The target was a RelE/ParE family toxin from a type II toxin-antitoxin system of Pseudomonadota: MTYELAFVESALKEWRKLAAPLREQFKAKLRERLVRPHVPSARLHGLPDCYKIKLRAAGYRLVYQVDDKIVLVTVIAVGKRSKSDVYRAAEGRAKR

The starting binder was a 112-residue nanobody: EVQLVESGGGLVQAGGSLRLSCVASGIFLGFDYMAWYRQPPGNERDWVATIKIRRIKYADSVKGRFTVSRDNAKNTLYLQMNSLEPEDTATYYCWDYIDDIWGQGTLVTVSS

Every structure and outcome here came from computation, not from experiment. Residues are numbered sequentially along each chain, not by an antibody scheme.

The site combined the target's N-terminal strand with neighbouring helices. The nanobody's CDR1 lay against target Leu5, Lys27, Leu30 and Arg31, while CDR2 formed salt bridges with target Glu4 and Glu9. In CDR3, Ile98 rested on target Phe7 and Trp15, and Asp99 paired with target Arg23 and Lys27. Each trial altered the incumbent, the best design so far, and was judged against it.

## Trial 1: D100N

D100N was predicted to be neutral for binding and was not kept. Asp100 in CDR3 only grazed target Arg16, so removing its charge probably cost little. The asparagine found no steady partner, while binder Ile98 gained contact with target Leu12 and lost a backbone hydrogen bond to Trp15.

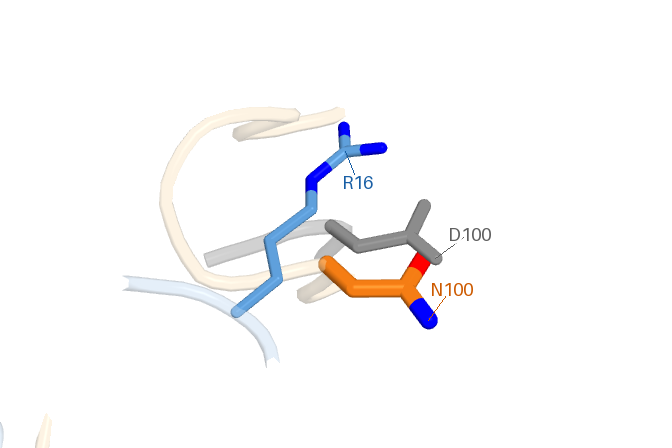
D100N beside target Arg16, with the old side chain in gray, the new one in orange and the target in blue. Each close-up shows one of several predicted models, with close polar atoms joined by dashes; the description keeps to bonds found in a majority of the models.

## Trial 2: F28D

The prediction placed F28D above the incumbent, and it was carried forward. Phe28 in CDR1 had hardly reached target Arg31, whereas aspartate formed a salt bridge with it and a backbone hydrogen bond to target Glu24. The pose also shifted, bringing binder Phe31 against target Leu5 and Lys27. An acid plausibly suited the arginine better, though the new packing may have contributed.

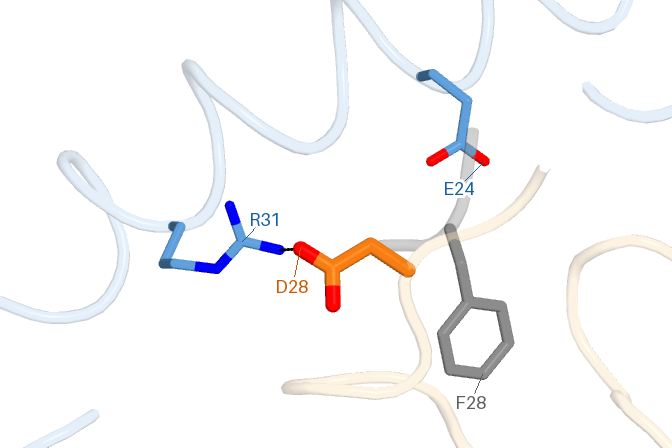
F28D with target Glu24 and Arg31, the old binder laid onto the new pose.

## Trial 3: G26F/D32E/D99W

Carrying G26F/D32E/D99W, the binder was expected to attach far less firmly, and the incumbent stayed. The variant could not be placed reliably. Beforehand, binder Gly26 had skimmed target Glu24, binder Asp32 had paired with target Lys27, and binder Asp99 had engaged target Trp15, Arg23 and Lys27. Losing Asp99's salt bridges was a likely cost, but no substitution was tested alone.

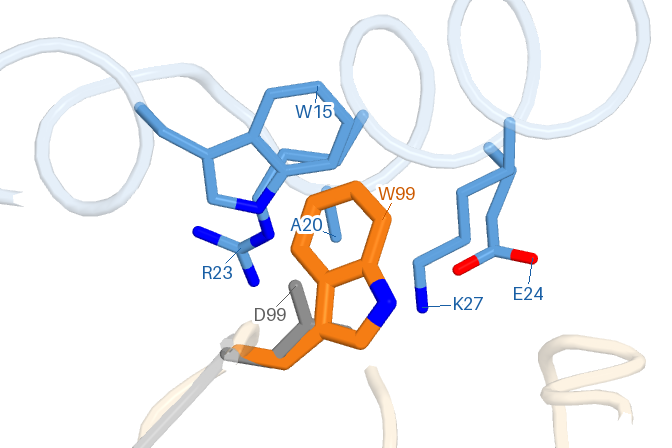
D99W laid onto the earlier pose, with target Trp15, Ala20, Arg23, Glu24 and Lys27.

## Trial 4: R54G

By the model's reckoning, R54G made a far weaker binder, and it was dropped. Arg54 in CDR2 had leaned on target Val71, hydrogen-bonded to its backbone, and made a backbone hydrogen bond with target Glu4. Glycine, with no side chain and greater flexibility, held none of these contacts.

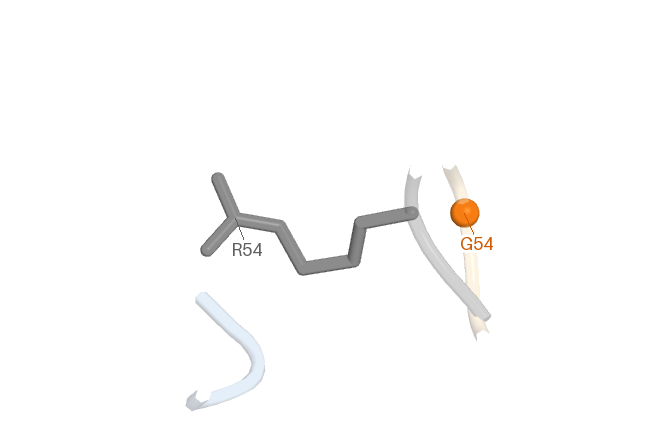
R54G, with the old binder laid onto the new pose.

## Trial 5: D100N

Incorporating D100N, now alongside F28D, was predicted to boost affinity, and the variant became the incumbent. Binder Asp100 had by then formed a salt bridge with target Arg16. Asparagine gave that up but stayed against the arginine, and binder Arg54 gained a hydrogen bond to the backbone of target Thr2. The contacts did not fully explain the gain, but a once-neutral substitution had become useful in a new background.

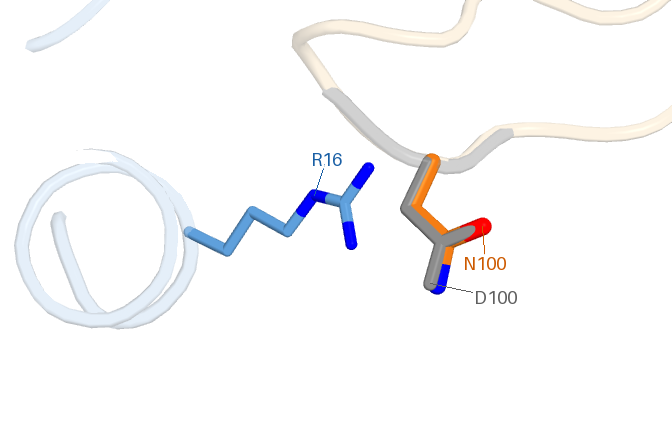
D100N beside target Arg16.

## Trial 6: R54G

Modelled on the new incumbent, R54G appeared to bind far more weakly and was rejected. Binder Arg54 had lain across target Met1, Tyr3, Glu4 and Val71, while glycine made no lasting contact. Neighbouring binder Ile53 also lost its hold on target Thr2 and Glu4. A new salt bridge from binder Arg55 to target Glu4 apparently could not compensate.

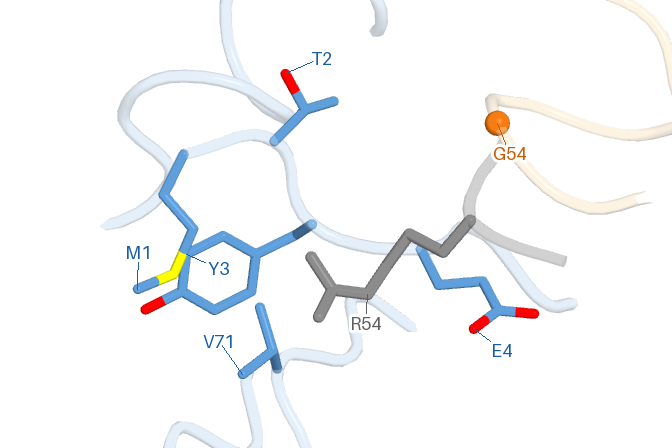
R54G with target Met1, Thr2, Tyr3, Glu4 and Val71.

## Trial 7: N100L

N100L was predicted to be strongly unfavorable for binding, so binder Asn100 stayed. Leucine kept the contact with target Arg16 and added Arg23, but the pose shifted. Binder Leu29 moved onto the target, while binder Ile27 and Asp28 lost contacts with target Glu24, and binder Phe31 left target Leu5. The extra hydrophobic contact may have come at the expense of CDR1's fit.

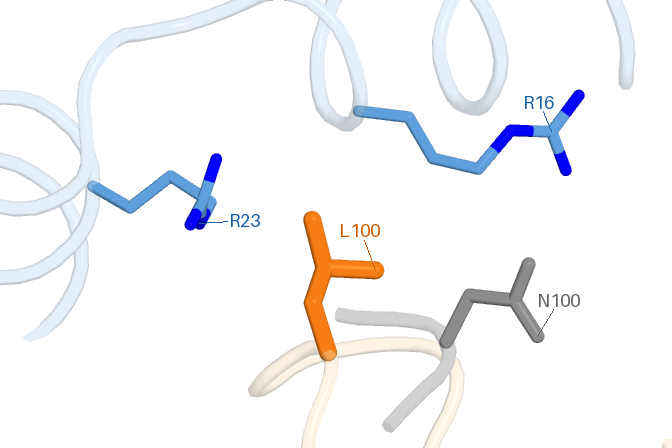
N100L with target Arg16 and Arg23.

## Trial 8: D96E

The calculation put D96E below the incumbent, and it was set aside. Asp96 in CDR3 had only brushed target Lys27, and the longer glutamate made no steady contact. With the charge unchanged and so little contact lost, the interface offered no clear explanation.

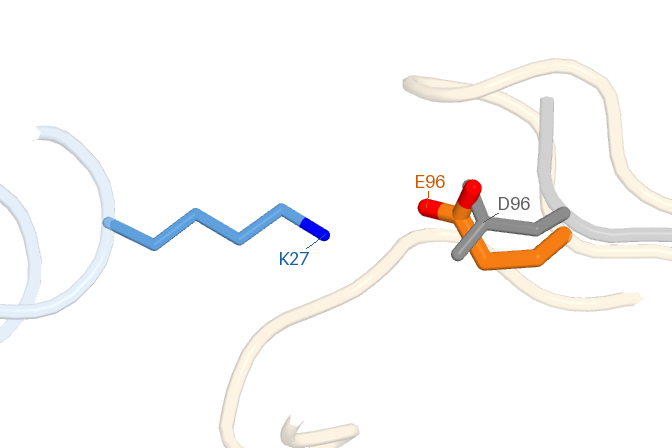
D96E near target Lys27.

## Trial 9: D32N

With D32N, the binder was expected to attach about as firmly, and the incumbent stood. The salt bridge from binder Asp32 to target Lys27 dwindled to a marginal contact. That bridge seemed dispensable, perhaps because binder Asp99 also paired with the same lysine.

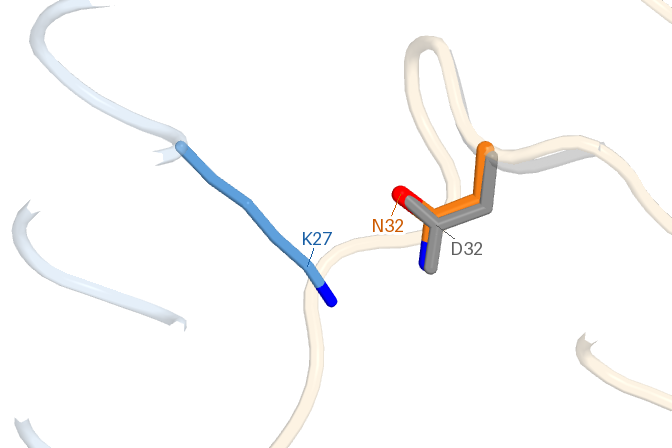
D32N beside target Lys27.

## Trial 10: I27Y/Y97Q/N100W

The model judged I27Y/Y97Q/N100W a far weaker binder, and it was discarded. No dependable pose emerged. In the incumbent, binder Ile27 had touched target Glu24, binder Tyr97 had met target Leu12 and Arg16, and binder Asn100 had rested on that same arginine. Adding two bulky rings while removing another may have spoiled the fit, but the effects could not be separated.

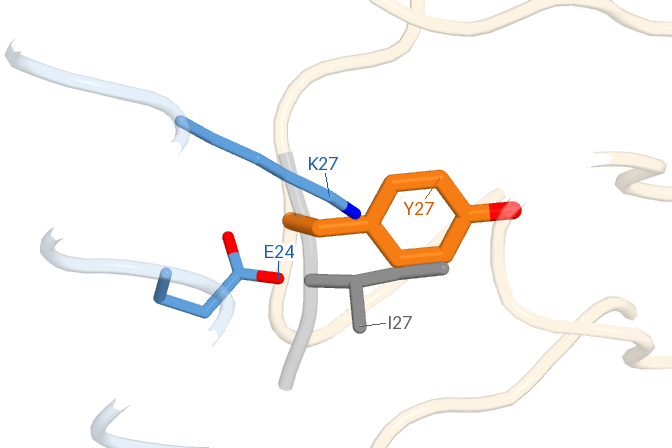
I27Y with target Glu24 and Lys27.

## Trial 11: I27L

Introducing I27L left predicted affinity about the same, and it was not adopted. Binder Ile27 had sat against target Glu24, whereas leucine only skirted Glu24 and Lys27. This suggested that the isoleucine's packing contributed little.

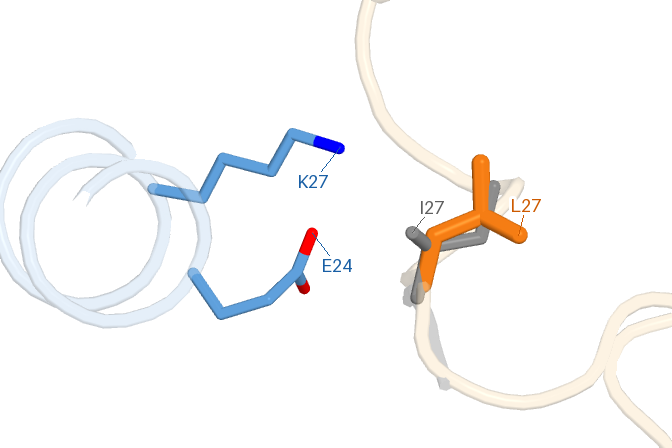
I27L with target Glu24 and Lys27.

## Trial 12: I27Y/D28W/R54V

In the modelled complex, I27Y/D28W/R54V looked a far weaker binder, and the incumbent remained. Tyrosine preserved position 27's contact with target Glu24. Tryptophan, however, forfeited the salt bridge to target Arg31, and valine reduced binder Arg54's network to a glancing contact with target Glu4. Both losses fitted the earlier single substitutions at those positions, though their shares here were unknown.

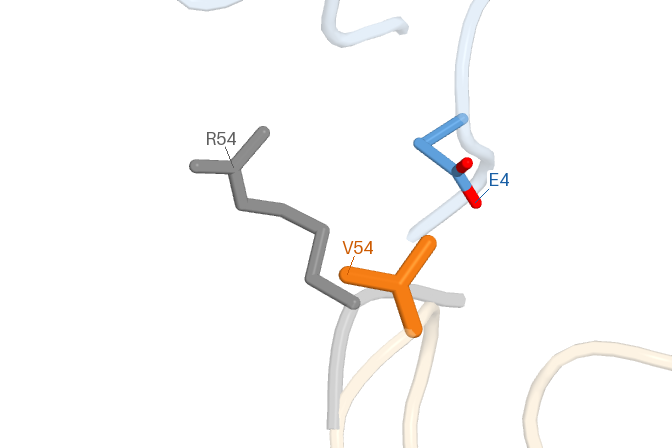
R54V near target Glu4, the old binder laid onto the new pose.

## Trial 13: L29I/F31I/I56T

L29I/F31I/I56T was predicted to be favorable for binding, and all three were carried forward. Binder Ile31 met the same target residues as the phenylalanine had: Leu5, Lys27, Arg31 and Leu34. Binder positions 29 and 56 had no steady target contact before or after. Elsewhere, binder Asp28 gained a backbone hydrogen bond to target Lys27, and binder Ile98 reached target Leu12. The loops may have settled more snugly, but no single substitution could be credited.

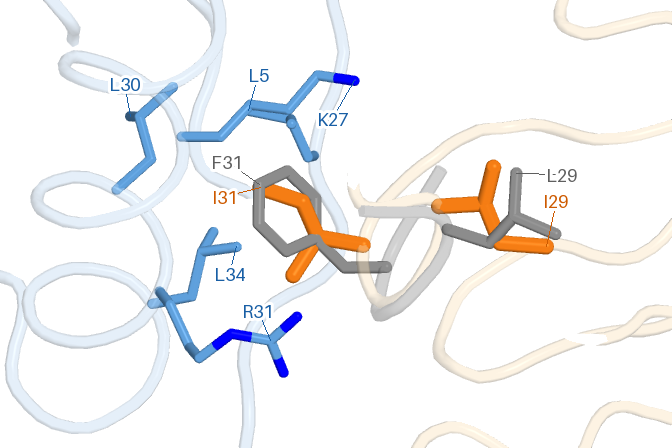
F31I and L29I with target Leu5, Lys27, Leu30, Arg31 and Leu34.

## Trial 14: I27A

The prediction placed I27A level with the incumbent, which was retained. Alanine gave up binder Ile27's packing against target Glu24, and binder Arg54 and Ile98 lost contacts with target Tyr3 and Arg16, respectively. As with leucine, the result implied that isoleucine was not essential here.

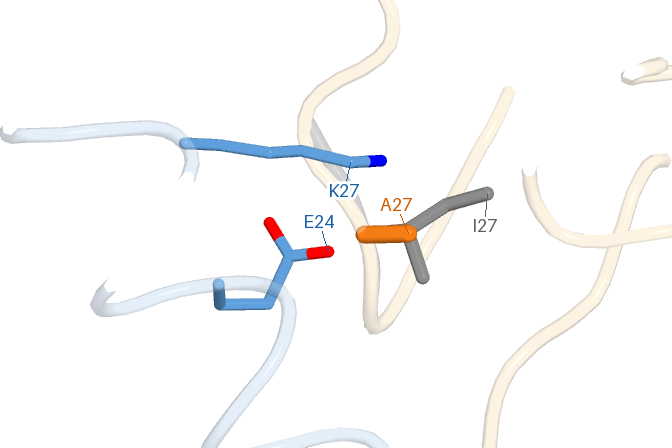
I27A with target Glu24 and Lys27.

## Trial 15: D28K/I53M/D96W

Bearing D28K/I53M/D96W, the binder was expected to hold far less firmly, and the set was rejected. Its placement on the target was uncertain. Lysine put a positive charge where binder Asp28 had paired with target Arg31, making repulsion plausible. Binder Ile53 had lain along target Thr2 and Glu4, and binder Asp96 near target Lys27, so either replacement could also have hurt.

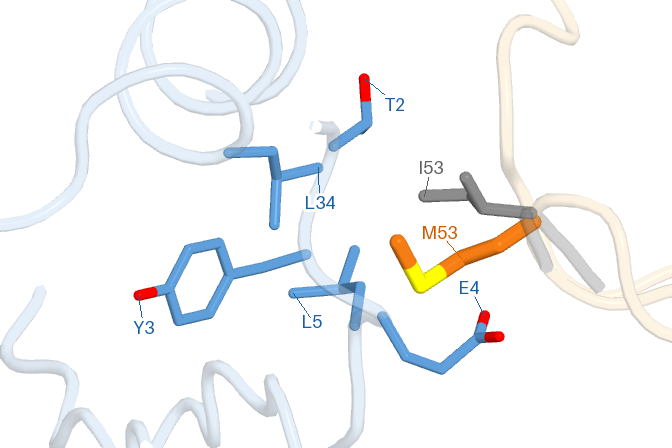
I53M laid onto the earlier pose, with target Thr2, Tyr3, Glu4, Leu5 and Leu34.

## Trial 16: R54G

By the model's estimate, R54G again gave a far weaker binder and was not kept. Glycine retained the backbone hydrogen bond to target Glu4, but lost the arginine's packing and its bond to target Thr2. Binder Ile98 also slipped off target Leu12. The Glu4 backbone bond was evidently insufficient, which pointed to the arginine's side chain.

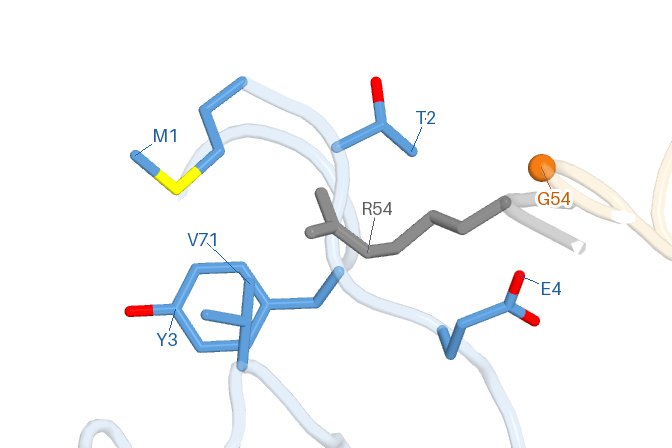
R54G with target Met1, Thr2, Tyr3, Glu4 and Val71.

## The resulting design

The best design carried F28D/L29I/F31I/I56T/D100N and was predicted to bind far better than the start, with a confidently modelled interface: EVQLVESGGGLVQAGGSLRLSCVASGIDIGIDYMAWYRQPPGNERDWVATIKIRRTKYADSVKGRFTVSRDNAKNTLYLQMNSLEPEDTATYYCWDYIDNIWGQGTLVTVSS

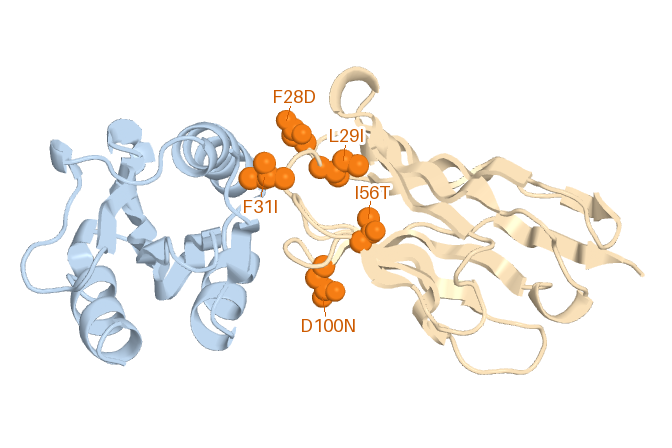
The final complex, with the target in pale blue, the binder in pale orange and the substituted side chains as orange spheres.

At the target's N-terminal strand, the predictions favored arginine at binder position 54, long enough to lie across target Met1, Tyr3, Glu4 and Val71 while hydrogen-bonding to the backbone. Along the helices, they favored aspartate at binder position 28, facing target Arg31, and a hydrophobic residue at binder position 31, against target Leu5 and Leu34.

In CDR3, Tyr97 and Ile98 covered the target's Phe7, Leu12 and Trp15 patch, and binder Asp99 paired with target Arg23 and Lys27, although none of the three was varied alone. Once binder Asp28 was present, small, neutral, polar asparagine did best at position 100. Binder position 27 tolerated leucine or alanine, and position 32 tolerated asparagine.

The predictions argued against glycine at binder position 54, leucine at 100 and glutamate at 96. They also disfavored every combination tried that put tryptophan in place of a small polar residue.